Side-chain swaps in a minibinder against an antitoxin Xre/MbcA/ParS-like toxin-binding domain-containing protein

Target sequence: MKPSPFSTVPEMDALEFGYGPSFNARKVAEWMELDKKEVSRISAVAPASVRYDDHIPRAVRDRLEEIGSIANLVAQVFNGDVGKTALWFRASNPMLGDVSPRDMVRLGRHEKLRKSIRSAMASKVQLQTAP

Starting binder sequence: MSEEKKEALAIRISFDEAGDQYISKEMREKFRKEAKKEGISDEETDEYLVRYAESLNKLLEELK

This is the structural model for those sequences.
């Protein structure tokens, strides 16, 4: 597990996925609507190896931690608004080739998505009315 | 221009529109300015904004 750029500040877990030993991999997969076939592809493990209990393969846990981190980062952009975060992940974006951010995750492109999110945050545009 | 910068712009516009579910004239001008730096015309920018807003509205109707 590698720390996020925000590890020295309390990380907002607006989507309630948990931290460390309390991390809920199943909740991430369910929130992102990833079936086991998609998780298998993303994690590069056999479909039969996909599980979310105490015997979760390290690759599965690591990928779902990365995906949950991305979702919480976006939730932070929306000040913890879970509804806006969910809407954002589902909306098709014509500048991304008419795919949604969730589609990018399903295709195994979540690291590319994270990079684009961080670049967008560095460019700073006020999304909310609160200074 | 690089694909990375275009994708970052796409993400920024989506943050604005999904966040407010509305884009003000001021925000449209800010986005046009940023998009122009990446070689995207004002007309092209406006088209992307409209199409993204349509995607949001369709999702919001489905949730009713």
């Amino acid at each position: 597990m590698k720390p996020s750029p925000f590890s020295t500040v309390p990380e907002m877990d607006a989507l309630e996925f948990g931290y460390g030993p309390s991390f809920n991999a199943r909740k991430v997969a369910e929130w992102m609507e990833l079936d086991k076939k998609e998780v298998s592809r993303i994690s590069a493990v056999a479909p039969a190896s996909v599980r979310y209990d105490d015997h979760i393969p390290r690759a599965v846990r690591d990928r779902l931690e990365e995906i949950g981190s991305i979702a919480n980062l976006v939730a932070q952009v929306f000040n913890g608004d879970v509804g806006k975060t969910a809407l954002w992940f589902r909306a098709s974006n014509p500048m991304l080739g008419d795919v949604s951010p969730r589609d990018m995750v399903r295709l195994g492109r979540h690291e590319k998505l994270r990079k684009s999110i961080r670049s967008a945050m560095a460019s700073k545009v006020q999304l909310q009315t609160a200074p | 221009m690089s694909e990375e910068k275009k994708e970052a712009l796409a993400i920024r516009i989506s943050f604005d529109e999904a966040g407010d579910q509305y884009i003000s004239k001021e925000m449209r001008e800010k986005f046009r300015k940023e998009a122009k730096k990446e070689g995207i015309s004002d007309e092209e920018t406006d088209e992307y904004l409209v199409r993204y807003a349509e995607s949001l509205n369709k999702l919001l109707e489905e949730l009713k």

The site on the target, an antitoxin Xre/MbcA/ParS-like toxin-binding domain-containing protein, comprised a helical surface and a neighbouring loop. Helix 1 of the 64-residue binder lay across a largely hydrophobic patch that included target Phe78, Trp88, Met95, Leu96 and Ile117. Binder helix 3 covered target Leu87, Arg90 and the loop from Ala91 to Met95. All structures were modelled, and every effect on binding is a prediction rather than a measurement.

Each variant was made from, and compared with, the best design at that point, called the parent. All swaps were in the binder, and all residues numbered above 64 belong to the target.

The first variant, G19P with Y48K, gave a large predicted loss. In the parent, binder Gly19 in helix 1 made a backbone hydrogen bond to target Lys84, and Tyr48 in helix 3 rested against target Pro94 and Met95. The variant could not be placed reliably on the target. Proline may have distorted the helix, and lysine may have been a poor cover for a nonpolar stretch of loop, but the two effects could not be separated.

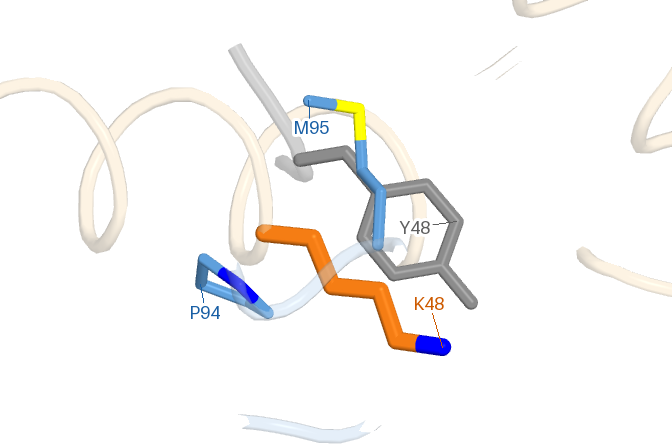
Y48K beside target Pro94 and Met95, with the old side chain gray, the new one orange and target residues blue, as in all close-ups. Here and below, any dashes link polar atoms that lie close in one sampled model; the text counts only contacts that most of the models share.

G19M alone was predicted to bind far worse. Where Gly19 had hydrogen-bonded to target Lys84, no dependable arrangement emerged for Met19. Methionine generally suits helices, so the difficulty may have lain in fitting this particular nonpolar side chain near the lysine, although no contacts were available to confirm this.

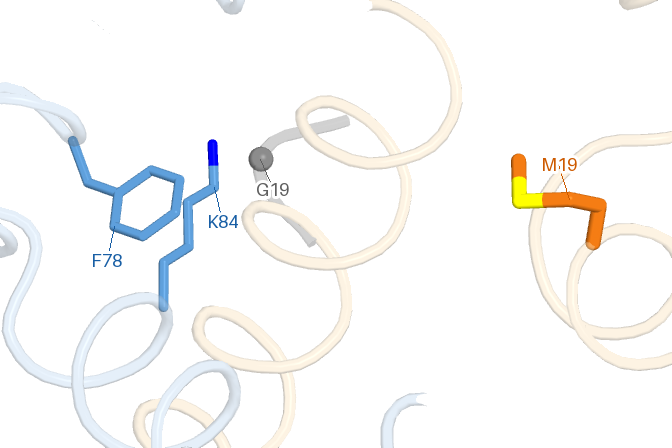
G19M laid onto the parent's pose, with target Phe78 and Lys84.

Y52S, in helix 3, was predicted to be strongly deleterious. The tyrosine had lain along target Ala91, Ser92, Asn93 and Pro94, whereas serine only grazed Pro94. Helix 1 also changed: Glu7 and Ala10 lost target Leu96 and Phe15 lost Ile117, while Ala8 and Arg12 picked up target Ala120 and Lys124, respectively. A broad aromatic ring can cover a loop as serine cannot, and it probably helped seat the whole binder.

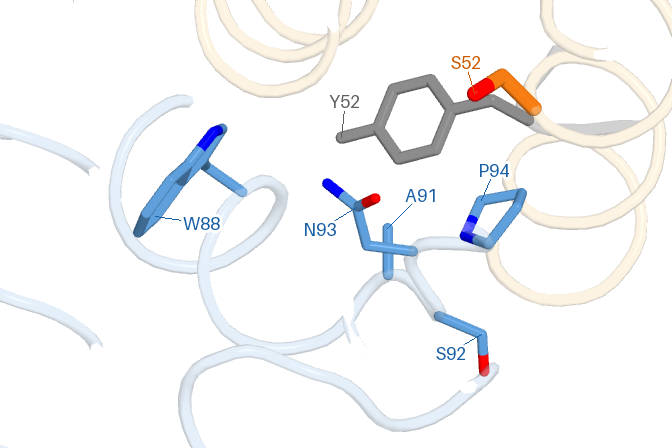
Y52S with target Trp88, Ala91, Ser92, Asn93 and Pro94.

The pair F15L and L63G was predicted to be neutral, and the parent was kept. In helix 1, Leu15 retained the phenylalanine's contacts with target Phe78 and Trp88 but no longer reached Val77 or Ile117. Position 63 in helix 3 had no persistent target contact in either form, and binder Glu7 gained a salt bridge to target Arg109. A smaller hydrophobic residue thus seemed tolerable at position 15, though the other changes could have masked a cost.

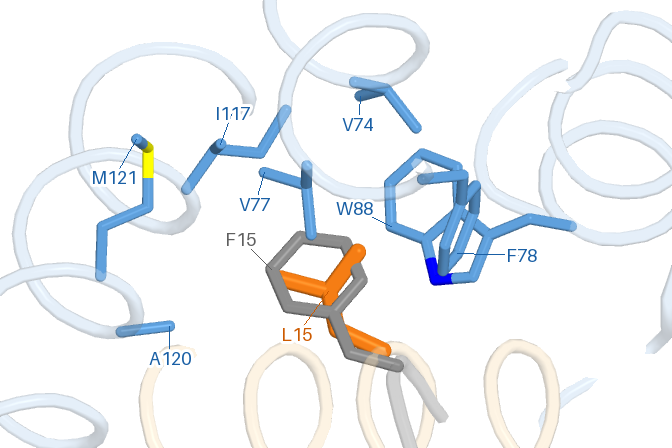
F15L among target Val74, Val77, Phe78, Trp88, Ile117, Ala120 and Met121.

D20S left predicted binding essentially unchanged and was not retained. Neither aspartate nor serine at this helix 1 position engaged the target consistently, which may explain why removing the charge mattered little.

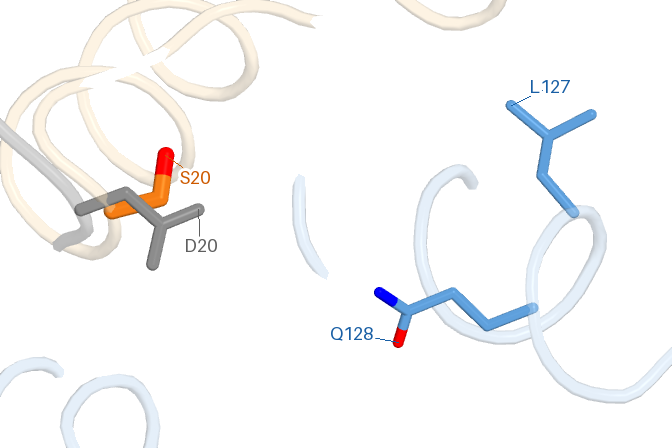
D20S with target Leu127 and Gln128.

Combining E4Y with L59F produced a large predicted loss. Binder Glu4 had formed a salt bridge with target Lys115, and Leu59 in helix 3 had sat against target Leu87, Arg90 and Ala91. The variant's position on the target was uncertain. Tyrosine cannot preserve the charge pair, and a rigid phenyl ring may have fitted poorly in the leucine's place, but neither swap was tested alone.

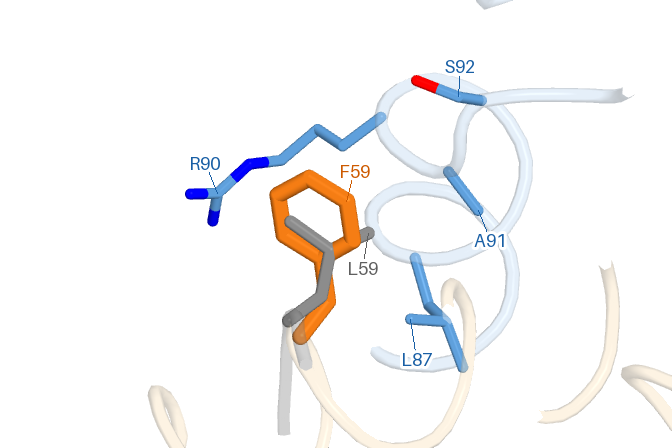
L59F with target Leu87, Arg90, Ala91 and Ser92.

The variant carrying S14F and Y48K was predicted to bind much worse. In the parent, Ser14 in helix 1 hydrogen-bonded to target Trp88 and Tyr48 covered Pro94 and Met95; the variant yielded no trustworthy complex. Phenylalanine removed the hydroxyl and may have crowded the tryptophan. Y48K had now appeared in two large predicted losses, which cast suspicion on it without isolating it.

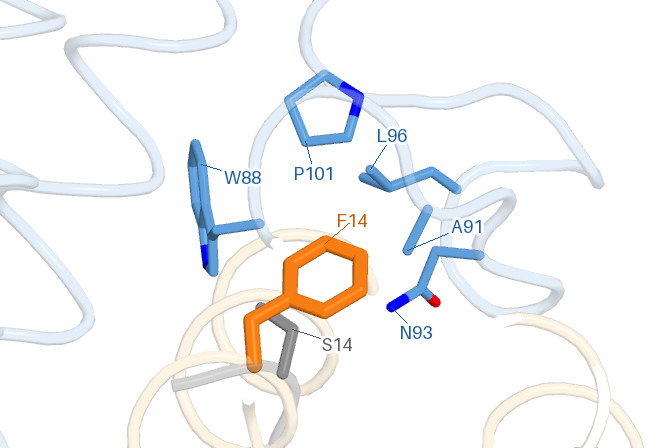
S14F with target Trp88, Ala91, Asn93, Leu96 and Pro101.

A18N together with Y48E was predicted to be highly deleterious. Binder Ala18 in helix 1 had been tucked against target Phe78 and Trp88, and Tyr48 against Pro94 and Met95. The new contacts could not be assigned with confidence. Both swaps put strongly polar groups where the target offered mostly nonpolar surface, so either may have carried a cost for shedding water.

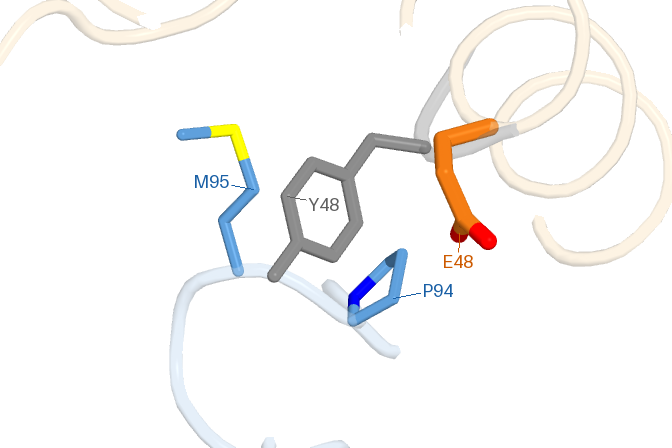
Y48E laid onto the parent's pose, with target Pro94 and Met95.

I11Y, in helix 1, gave a predicted gain. Isoleucine had touched target Trp88, Ser116, Ile117 and Ala120. Tyrosine kept Trp88 and Ser116 and exchanged the others for Leu96 and Leu113. The longer aromatic side chain probably filled the space between the target's loop and helix more fully. As the only swap, it could be credited with the improvement, and this variant became the parent.

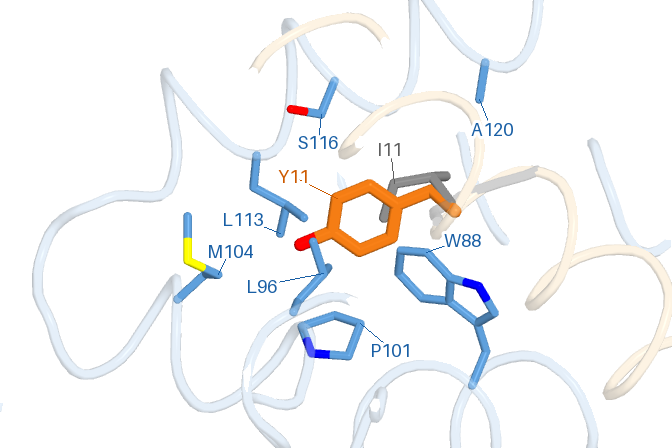
I11Y among target Trp88, Leu96, Pro101, Met104, Leu113, Ser116 and Ala120.

With I13Y and L59E added, the binder was predicted to bind worse. Ile13 in helix 1 had brushed target Met95, while Tyr13 found no lasting partner. Glu59 kept the leucine's contacts with target Arg90 and Ala91, gave up Leu87 and formed a salt bridge with Arg90. Elsewhere, binder Phe31, Leu56 and Leu63 gained contacts, but Leu9 lost target Met95, Leu60 lost Leu87, and Ala10 lost a backbone hydrogen bond to Asn93. A looser fit of helix 1 against the loop may have outweighed the additions.

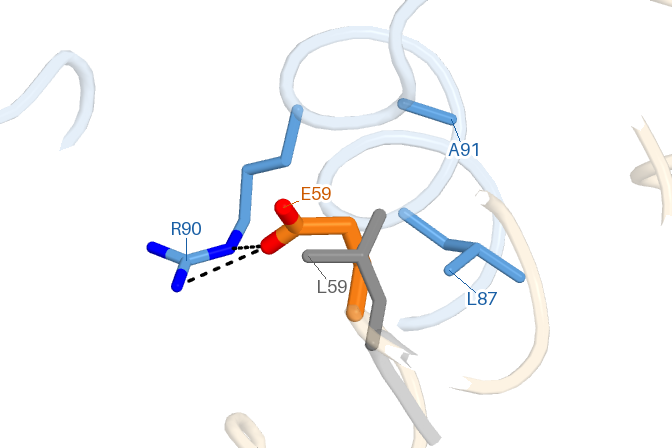
L59E with target Leu87, Arg90 and Ala91.

With G19Q and L59E added, the binder was predicted to bind better, and both swaps were carried forward. Gln19 preserved the backbone hydrogen bond to target Lys84 and reached Phe78, which glycine had not. Glu59 again traded Leu87 for a salt bridge with Arg90, while binder Leu56 gained target Ala91 and Leu60 lost Leu87. Since L59E was shared with the preceding variant, the accompanying swaps evidently made the difference, and its own contribution remained unknown. Position 19 could also hold a long side chain, so size alone did not explain the methionine result; glutamine's polar tip may have suited the surroundings better.

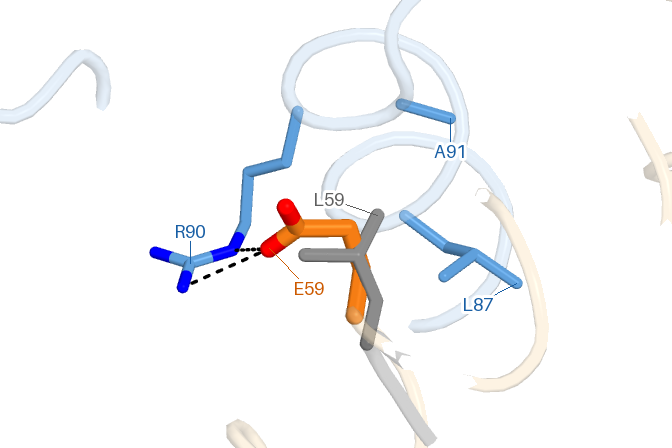
L59E beside target Leu87, Arg90 and Ala91.

The adjacent helix 3 swaps S55D and L56M led to a large predicted loss. Ser55 had hydrogen-bonded to the backbone of target Ser92, whereas Asp55 had no stable contact. Leu56 had lain against target Leu87 and Ala91, but the binder shifted and Met56 met Val99 and Met104 instead. Binder Ile13, Ser24 and Met27 came onto the target loop, while Glu7 lost Leu96, Leu9 lost Met95 and Gln19 lost its bond to Lys84. Charged aspartate cannot donate a hydrogen bond as serine does, which may have unseated the helix, though methionine could also have contributed.

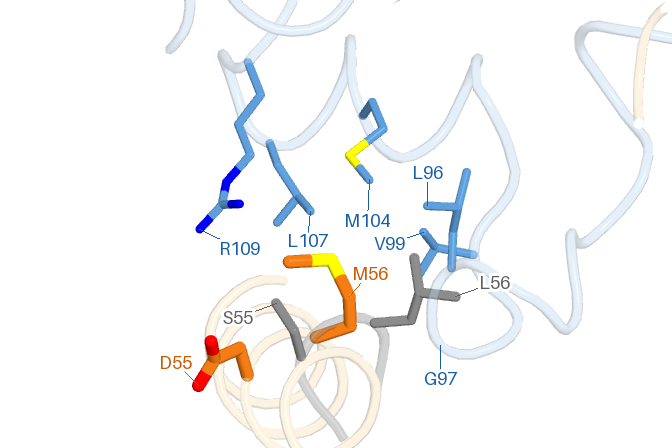
L56M and S55D, with the old binder laid onto the new pose, near target Leu96, Gly97, Val99, Met104, Leu107 and Arg109.

D20K with D42N was predicted to be beneficial, and the variant became the parent. Neither position 20 in helix 1 nor position 42 in helix 3 was in regular contact with the target before or after, so contacts did not explain the result. The binder's less negative charge or a change in its own stability might have been responsible.

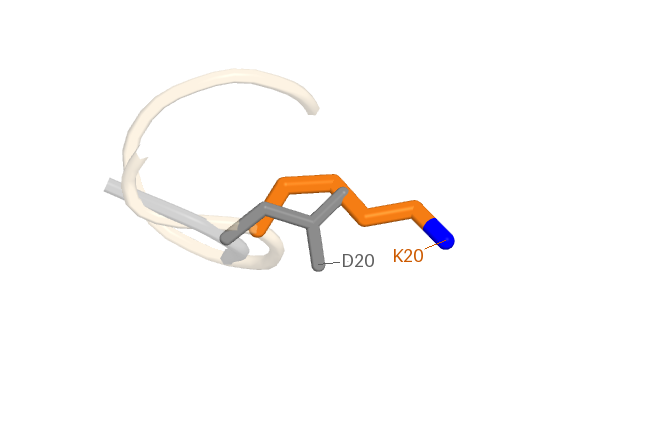
D20K, with no target residue close enough to be drawn.

K30W combined with the reversion E59L was predicted to bind far worse. Lys30 in helix 2 had not engaged the target, whereas Trp30 reached target Ser123 and Val125. Leu59 recovered Leu87 but forfeited the salt bridge to Arg90. Binder Met27, Phe31 and Leu60 also gained contacts, while Ala10 lost its bond to target Asn93, Leu56 lost Ala91 and Leu63 lost Arg90. The added hydrophobic contact was apparently no compensation. Leu59 had served in earlier parents, so the tryptophan may have shared responsibility by altering how the binder sat.

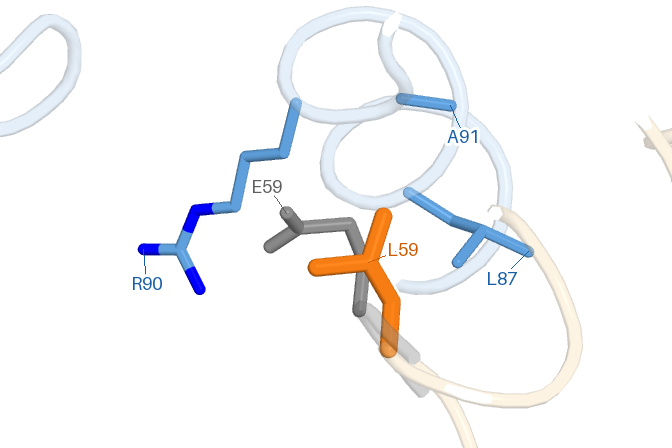
E59L with target Leu87, Arg90 and Ala91.

For R12Q with L63E, the outcome was a large predicted loss. Arg12 in helix 1 had extended along target Ala120 and Ser123, and the shorter glutamine kept only Ala120. Leu63, which in this parent touched target Leu87 and Arg90, became a glutamate that left Leu87 and formed a salt bridge with Arg90. Binder Ala18 lost target Trp88, although Ile13, Phe15 and Glu59 gained contacts. Arg90 already had an acidic partner in Glu59, so another may have added too little to repay the lost packing; the cost could not be assigned to either swap.

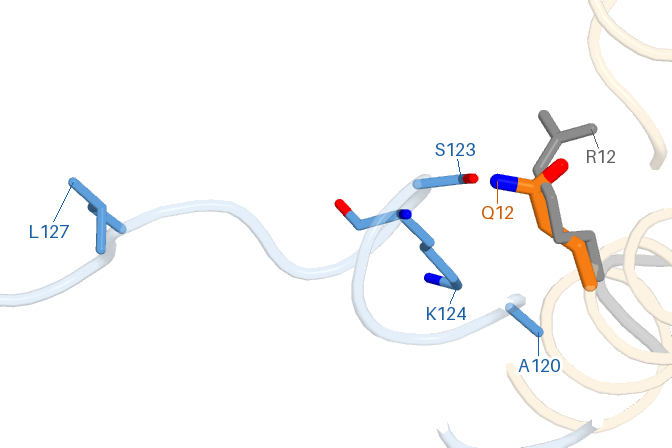
R12Q with target Ala120, Ser123, Lys124 and Leu127.

E7K and Y11S, both in helix 1, were together predicted to be strongly deleterious. Glu7 had leaned on target Leu96 and paired with Lys112, and Tyr11 had sat among Trp88, Leu96, Leu113 and Ser116. No reliable binding mode was found for the variant. Lysine would be expected to repel Lys112 and serine to leave the tyrosine's space empty, and either might have sufficed.

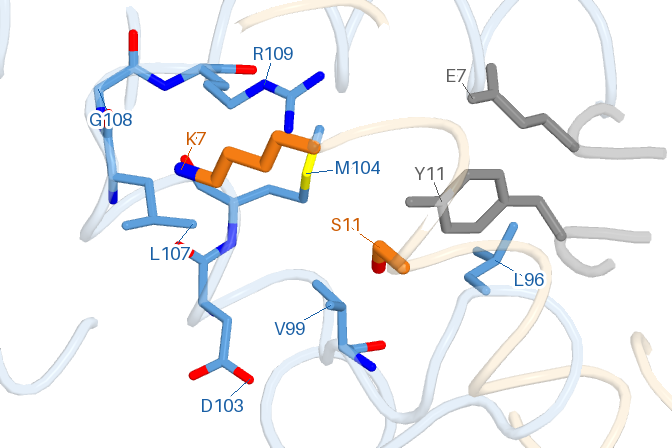
Y11S and E7K laid onto the parent's pose, with target Leu96, Val99, Asp103, Met104, Leu107, Gly108 and Arg109.

The best design overall carried I11Y, G19Q, D20K, D42N and L59E. It was predicted to bind far better than the starting design, and its interface was modelled with confidence.

Final binder sequence: MSEEKKEALAYRISFDEAQKQYISKEMREKFRKEAKKEGISNEETDEYLVRYAESLNKELEELK

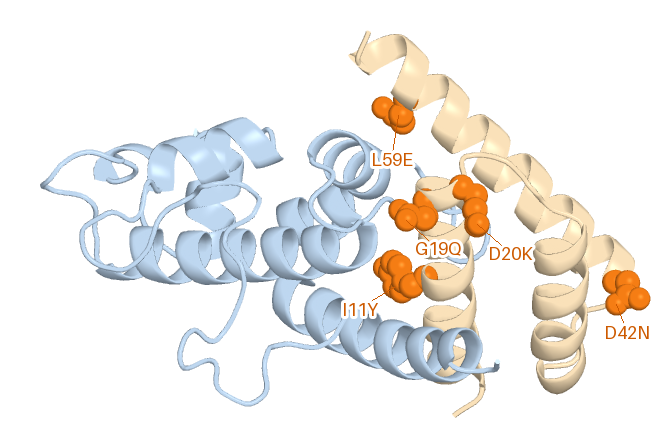
The final complex, with the target pale blue, the binder pale orange and the side chains that differ from the start as orange spheres.

Taken together, the predictions favored a helix 1 that presented aromatic and hydrophobic side chains to the patch around target Trp88. The clearest gain came from tyrosine at binder position 11, reaching target Leu96 and Leu113, while position 15 appeared to accept phenylalanine or leucine. Evidence from paired swaps supported small residues beside Trp88 (Ser14 and Ala18), an acid at position 7 facing target Lys112, arginine at 12 and glutamine at 19.

On helix 3, the predictions favored tyrosine at position 52 against the target loop and, less certainly, tyrosine at 48, a hydrogen-bonding serine at 55 and leucine at 56. Glutamate at 59 paired with target Arg90 in the best design, though its benefit was never isolated. The swaps most clearly to avoid were serine at 52 and methionine at 19. Variants with proline at 19, a charge at 48 or 55, or a bulky ring at 14 or 30 were also predicted to bind far worse, each alongside a second swap. New contacts did not by themselves bring a predicted gain, particularly when the binder's existing hold on the target loop from Ala91 to Leu96 was disturbed.